Interviewer: The target is DNA primase from Alistipes: MNILNTISIKNYLTEMNIHPVKHYGYYGMYYSPLREDRNASFKVDYTKNLWRDFGTNEGGTLIDLIMHMEHCSFHEAASKLEEKYTGM

The starting nanobody, numbered sequentially like the target, is: EVQLVESGGGVVQPGGSLRLSCAASGFTFDEYMMSWVRQAPGKGPEWVSSIDPDGEIKMYADSVKGRFTISRDNSKNTLYLQMNSLRPEDTALYYCAKDEFFPLEAERSSQGTLVTVSS

Folding the sequences together gives this model.
Amino acid sequence: MNILNTISIKNYLTEMNIHPVKHYGYYGMYYSPLREDRNASFKVDYTKNLWRDFGTNEGGTLIDLIMHMEHCSFHEAASKLEEKYTGM
Amino acid sequence: EVQLVESGGGVVQPGGSLRLSCAASGFTFDEYMMSWVRQAPGKGPEWVSSIDPDGEIKMYADSVKGRFTISRDNSKNTLYLQMNSLRPEDTALYYCAKDEFFPLEAERSSQGTLVTVSS
């Protein structure tokens, strides 16, 4: 089982004090954490646990989000998640 | 079963207008983001516009911003696209999609409606 696939993008963003501008039953719209965003154009689908930035047309998983936010590799992003969510 | 039926396409001259409709059934329409996608001959799908469930947040591709207006009528389970100032490069098969558009996220579940802009 890949524990990293169960980590919620919503919870990760909440822990960083990043909250949606508008929330619907299955998704929320955010100001993009990846750029200076004057409109809520960053979608997080809570059911699929995926994100999309409509301003850049990029999207993906939580790992992809961390890679974009921290400008790091997949392995670096995965390691950061493991340390954070396994208490290491 | 999700069903989406597009209509309103046709042949228009550059500078013309068309209004597309998408009749939806098989799901709770007013709970989902809806999108318009287009595919020009020989090209891949291109996201055009999206609208949130209550119609307050509307998003557009740069290529159509200021010319196209997305809207929805949740009482009729219908999505609309008002297309103004049409250009030859807007020629494409237009279809609607439930939820956000991801390139190749899902197979197209509808026939679409053809828009041809030519003089």

Designer: All structures and effects here come from computational prediction, and real binding may differ.

Interviewer: Binder Met59 rests against the target's Met29 and Phe54. Is binding impaired by Met59 to Asp?

Designer: Yes, severely, in the prediction. No reliable pose emerges. A short, charged side chain probably suits this hydrophobic patch poorly.

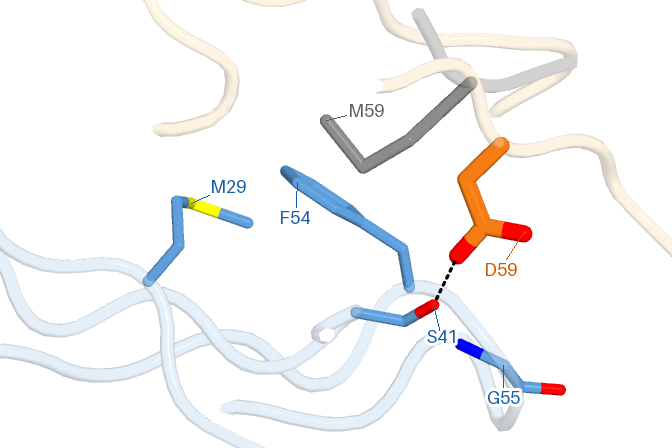
Met59 to Asp, with the old side chain gray, the new one orange, and target Met29, Ser41, Phe54 and Gly55 blue. The close-ups each come from a single predicted structure, whose polar contacts are dashed; some don't hold up in repeat predictions, and the text doesn't count them.

Interviewer: In CDR1, Met33 touches target Tyr27 and Lys43 and makes a backbone hydrogen bond to Tyr26. Say whether Met33 to Phe raises binding.

Designer: It doesn't; it lowers predicted binding. The placement becomes uncertain, perhaps because the rigid ring is hard to accommodate in this sequence.

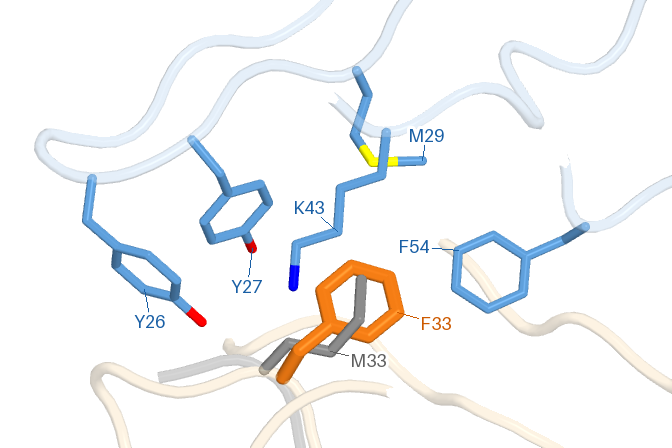
Met33 to Phe, with target Tyr26, Tyr27 and Lys43.

Interviewer: In CDR2, Asp52 forms a salt bridge with target Lys22 and hydrogen-bonds to Tyr24. Does Asp52 to Trp improve on the parent sequence?

Designer: No, computed binding declines. There is no dependable structure, but tryptophan is bulky and cannot supply the charge pairing.

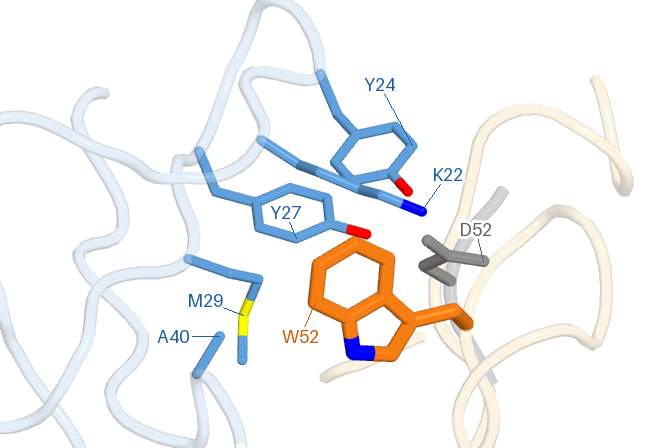
Asp52 to Trp, with target Lys22, Tyr24 and Tyr27.

Interviewer: In CDR3, Asp99 pairs with target Lys43 and Lys48 and hydrogen-bonds to Tyr26, though it lies near the like-charged Asp45. Is binding impaired by Asp99 to Met?

Designer: Yes, a large loss is predicted, with no clear pose. The salt bridges and hydrogen bond likely outweigh any repulsion.

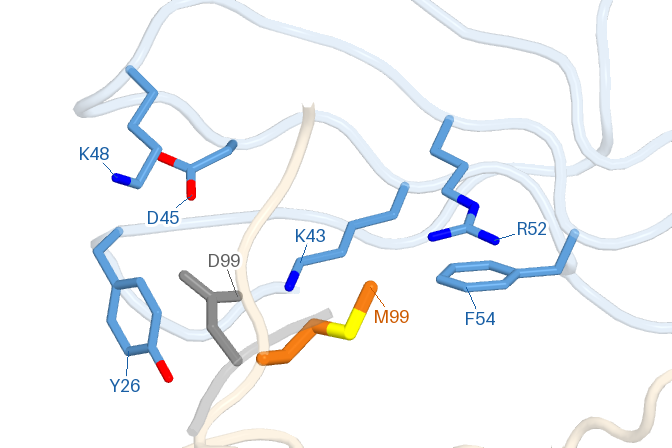
Asp99 to Met, with target Tyr26, Lys43, Asp45 and Lys48.

Interviewer: Binder Pro53 lies against target Tyr24 and Tyr27. Say whether Pro53 to Gly raises binding.

Designer: It does in the model, and this variant becomes the parent sequence. Gly53 makes backbone hydrogen bonds to both tyrosines. Binder Asp54 gains one to target Tyr24, while binder Met33 gains one to Tyr27 and touches Met29. Removing proline's ring frees a backbone NH and probably lets the loop settle closer.

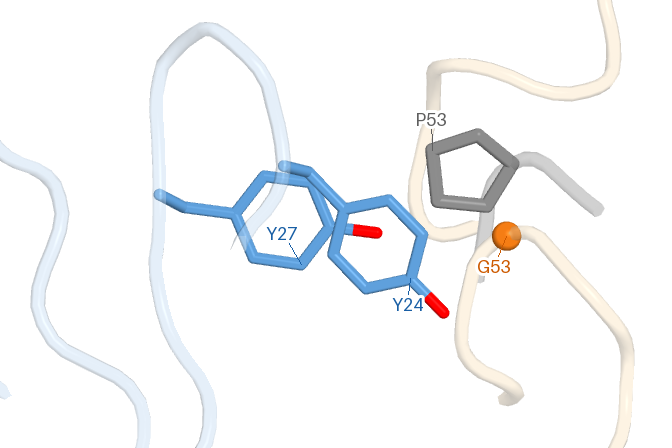
Pro53 to Gly, with target Tyr24 and Tyr27.

Interviewer: Binder Glu31 only grazes target Tyr24, Tyr26 and Tyr27. Does Glu31 to Met improve on the new parent sequence?

Designer: No, predicted binding declines. Methionine brushes the same rings, but binder Gly53 loses its bond to target Tyr24, so the cost may be indirect.

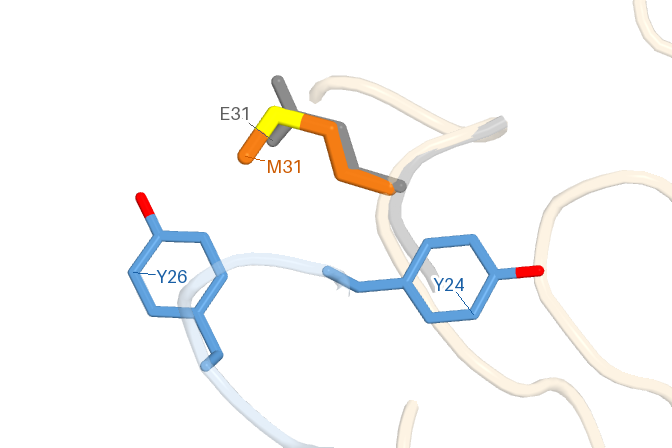
Glu31 to Met, with target Tyr24 and Tyr26.

Interviewer: Binder Asp54 pairs with target Lys22 and hydrogen-bonds to Tyr24. Is binding impaired by Asp54 to Tyr?

Designer: Yes, it's expected to weaken. The new ring leans on Tyr24 without those polar links. Binder Asp52 also loses its salt bridge, and Gly53 its bond to target Tyr24, suggesting an interdependent network.

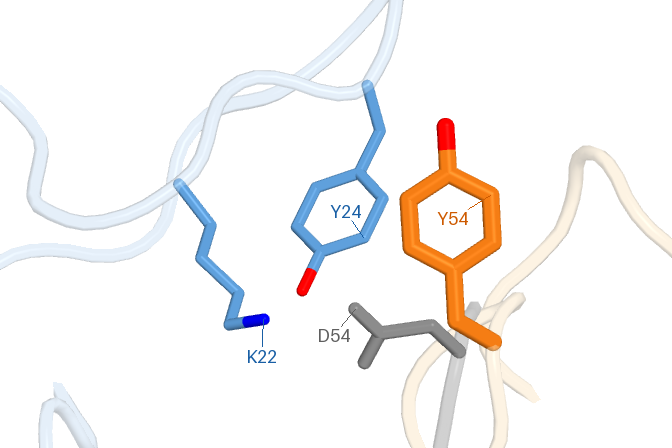
Asp54 to Tyr, with target Lys22 and Tyr24.

Interviewer: Binder Asp30 scarcely reaches target Tyr24. Say whether Asp30 to Glu raises binding.

Designer: It doesn't; modelled binding is flat, so Asp30 stays. Glutamate finds no lasting partner, as seems reasonable at the interface's edge.

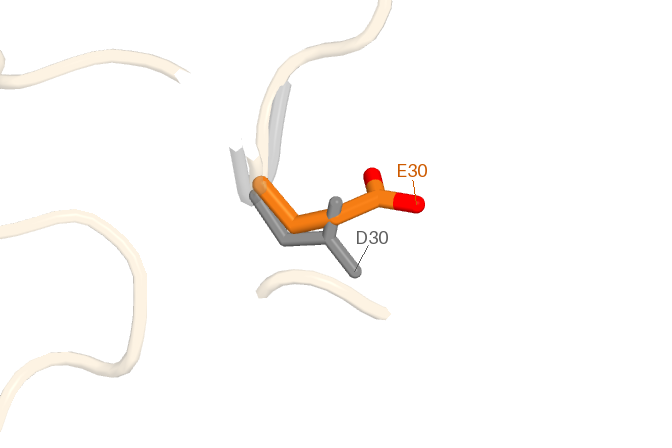
Asp30 to Glu, with no target residue near enough to draw.

Interviewer: Binder Met33 now touches target Tyr27, Met29, Lys43 and Phe54, with a backbone bond to Tyr27. Does Met33 to Tyr bind better than the parent sequence?

Designer: No, predicted binding falls sharply. Tyrosine keeps those contacts and adds a backbone bond to target Tyr26, while binder Lys58 loses its bond to target Asn39. That hardly explains so large a drop; the hydroxyl may be poorly accommodated.

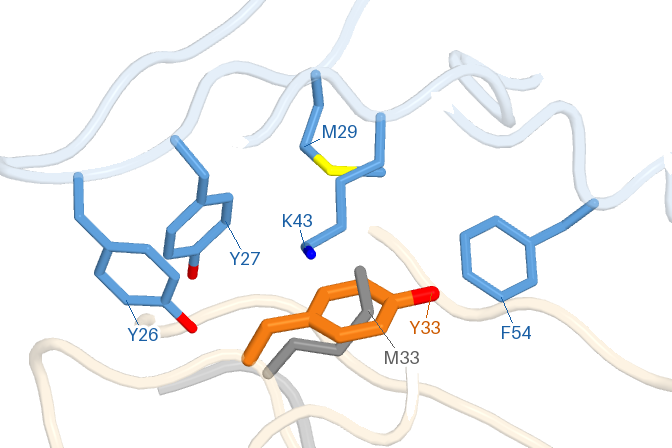
Met33 to Tyr, with target Tyr26, Tyr27, Met29 and Phe54.

Interviewer: Binder Lys58 makes that backbone hydrogen bond to Asn39, in a target loop. Is binding impaired by Lys58 to Tyr?

Designer: Yes, according to the prediction. The bond survives, but binder Gly53 loses its link to target Tyr24, possibly through a shift in CDR2.

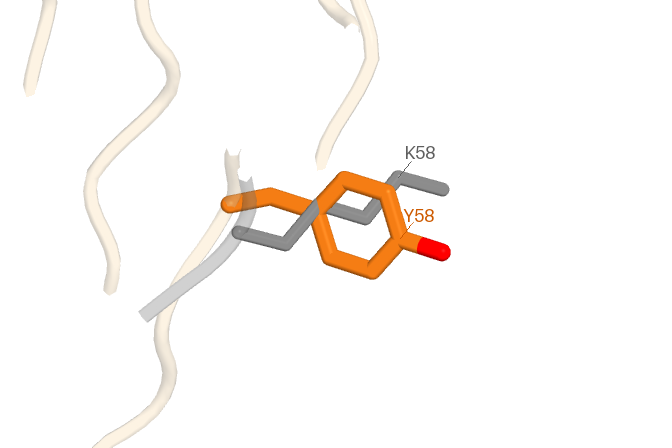
Lys58 to Tyr, with no target residue within drawing range.

Interviewer: At the same contact, say whether Lys58 to Arg raises binding.

Designer: It doesn't; computed binding is level, and Lys58 stays. Arginine has no stable target contact, and binder Phe101 leaves target Leu50. Both contacts appear dispensable.

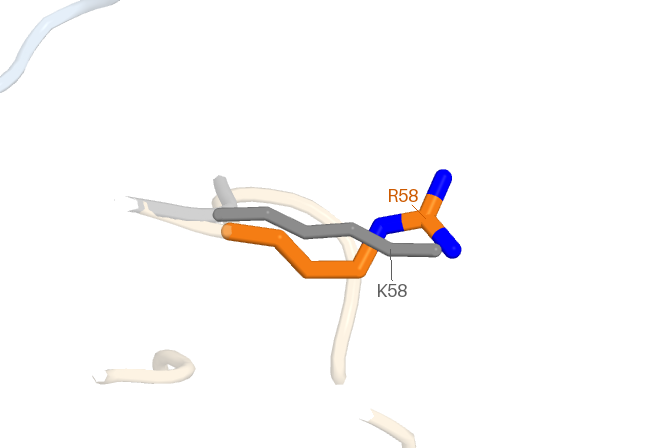
Lys58 to Arg, with no target residue close enough to show.

Interviewer: Binder Ser50 sits against target Phe54. Could you tell me if Ser50 to Arg improves on the parent sequence?

Designer: No, expected binding declines steeply, and the binder cannot be reliably placed. A long, charged side chain probably crowds the packing around that ring.

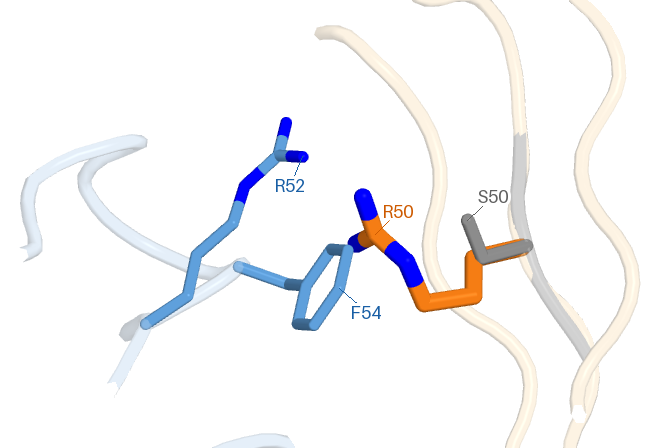
Ser50 to Arg, laid onto the parent sequence's pose, with target Arg52 and Phe54.

Interviewer: Is binding impaired by Met33 to Trp, where the binder meets target Tyr27, Met29, Lys43 and Phe54?

Designer: Yes, heavily, in the model. No convincing arrangement appears, and the double ring may simply be too large.

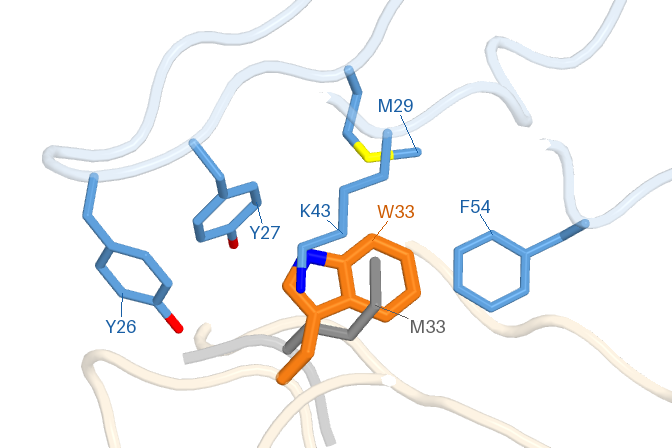
Met33 to Trp, with target Tyr27, Met29, Lys43 and Phe54.

Interviewer: Binder Glu31 skims target Tyr24, Tyr26 and Tyr27. Say whether Glu31 to Leu raises binding.

Designer: It doesn't; it lowers predicted binding. Leucine grazes only Tyr26 and Tyr27, and binder Gly53 again loses its bond to target Tyr24. Both hydrophobic replacements seem to unsettle the neighboring loop.

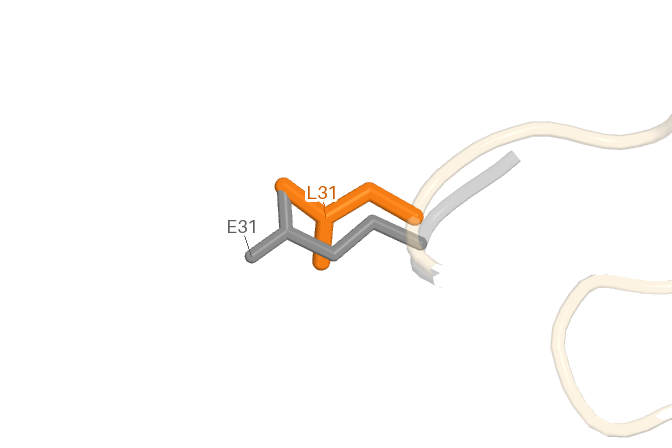
Glu31 to Leu, with no target residue near enough to draw.

Interviewer: In CDR3, Phe101 contacts target Lys43, Leu50, Trp51 and Arg52, with a backbone hydrogen bond to Arg52. Does Phe101 to Tyr improve on the parent sequence?

Designer: No, modelled binding is on a par. Only the backbone bond persists, suggesting that the ring's packing contributes little.

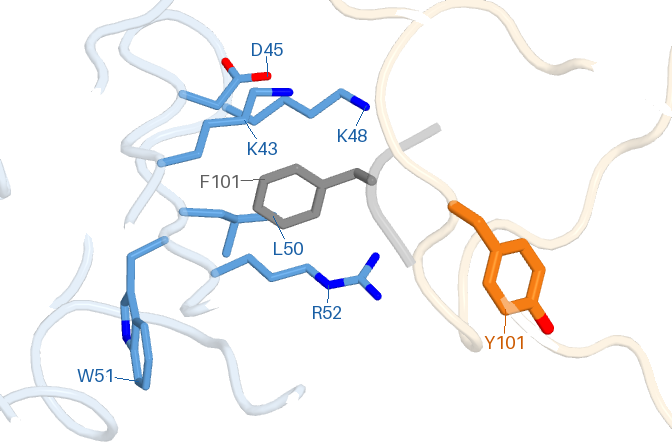
Phe101 to Tyr, with target Lys43, Leu50, Trp51 and Arg52.

Interviewer: Starting from those same contacts, is binding impaired by Phe101 to Trp?

Designer: No, it's predicted to be preserved. Again just the backbone bond to target Arg52 remains, apparently indifferent to which ring is attached. Phe101 stays.

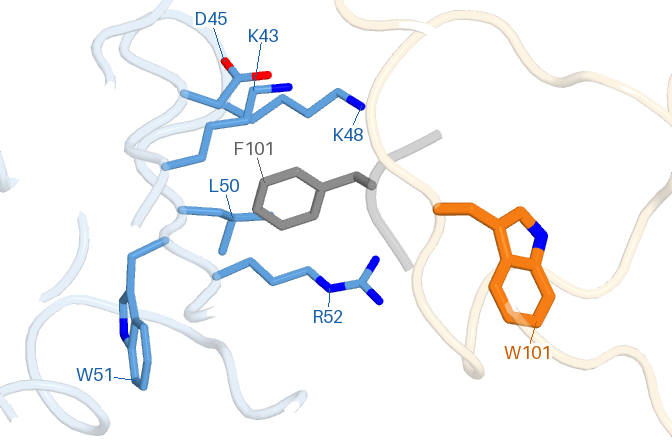
Phe101 to Trp, with target Lys43, Leu50, Trp51 and Arg52.

Interviewer: Binder Ile57 nestles against target Lys22, Met29 and Ala40. Say whether Ile57 to Trp raises binding.

Designer: It doesn't; computed binding drops. Tryptophan touches target Met29, Ser41 and Phe54 and hydrogen-bonds to the backbone of Asn39 and Ala40. However, binder Lys58, Met59 and Phe101 lose contact with target Asn39, Met29 and Leu50, respectively. Its bulk may disrupt more than its new bonds repay.

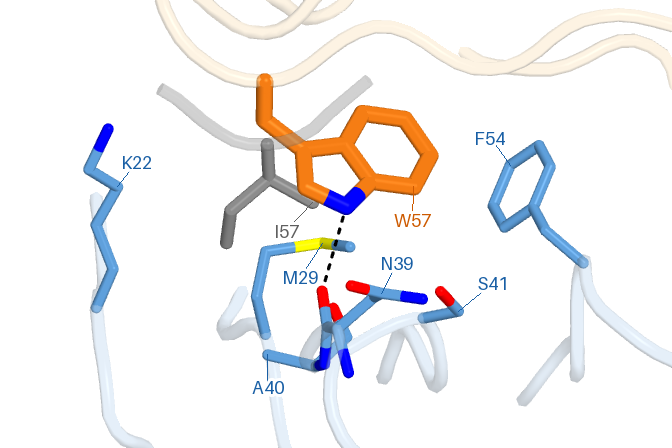
Ile57 to Trp, with target Met29, Asn39, Ala40, Ser41 and Phe54.

Interviewer: Binder Phe102 rests on target Gly59. Does Phe102 to His bind better than the parent sequence?

Designer: No, predicted binding is comparable, and Phe102 stays. Histidine holds no consistent contact, and binder Phe101 loses its packing against target Leu50 and Arg52. This stretch of CDR3 seems tolerant.

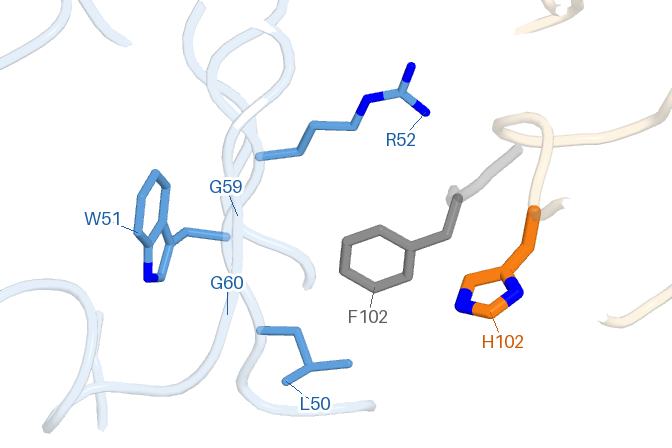
Phe102 to His, with target Leu50, Arg52 and Gly59.

Interviewer: With Gly53 in place, binder Met33 lies among target Tyr27, Met29, Lys43 and Phe54. Is binding impaired by Met33 to Phe here?

Designer: Not at all; it's predicted to be enhanced, and the replacement is kept. Phenylalanine retains that packing and makes backbone bonds to target Tyr26 and Tyr27. Binder Glu31 gains a backbone bond to Tyr27, and binder Asp99 and Glu100 gain salt bridges to target Lys48 and Arg52, respectively, though binder Phe101 leaves Leu50. The same replacement fares worse alongside Pro53, so glycine probably permits a seating that accommodates the ring.

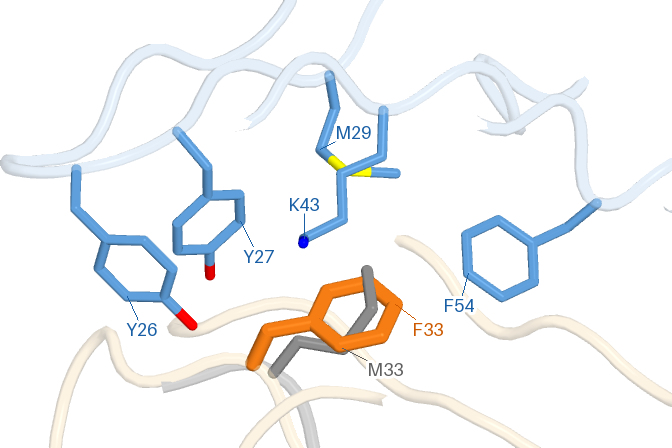
Met33 to Phe, with target Tyr26, Tyr27, Met29, Lys43 and Phe54.

Interviewer: Which variant ranks highest overall?

Designer: The one combining Pro53 to Gly with Met33 to Phe. It is predicted to bind far better than the start, with moderate confidence in its interface. Its sequence is: EVQLVESGGGVVQPGGSLRLSCAASGFTFDEYFMSWVRQAPGKGPEWVSSIDGDGEIKMYADSVKGRFTISRDNSKNTLYLQMNSLRPEDTALYYCAKDEFFPLEAERSSQGTLVTVSS

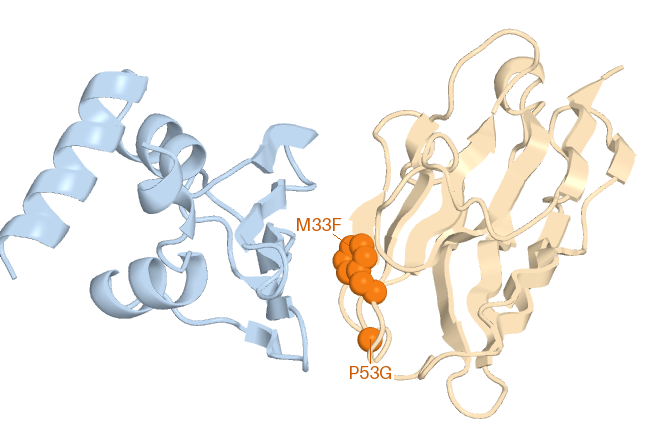
The final complex, with the target pale blue, the binder pale orange, and side chains that differ from the start as orange spheres.

Interviewer: What does this target want from a binder?

Designer: The predictions favor acidic side chains around a snug hydrophobic center. Binder Asp52, Asp54 and Glu56 pair with Lys22 on a target strand, while binder Asp99 and Glu100 between them engage target Lys43, Lys48 and Arg52. Binder Phe33, Trp47, Ile57 and Met59 cover the patch around target Met29 and Phe54, and binder Tyr32 meets target Tyr26. The roles of Tyr32, Trp47, Glu56 and Glu100 rest on modelled contacts alone.

They also favor glycine at binder position 53, for backbone bonds to target Tyr24 and Tyr27, and phenylalanine at 33 once that glycine is present. Positions 30, 101 and 102 tolerate the similar side chains tried, as 58 does arginine. The predictions argue against trading the acids at 31, 52, 54 or 99 for hydrophobic or aromatic residues, putting arginine at 50 or aspartate at 59, and using tyrosine at 33 or 58 or tryptophan at 33 or 57.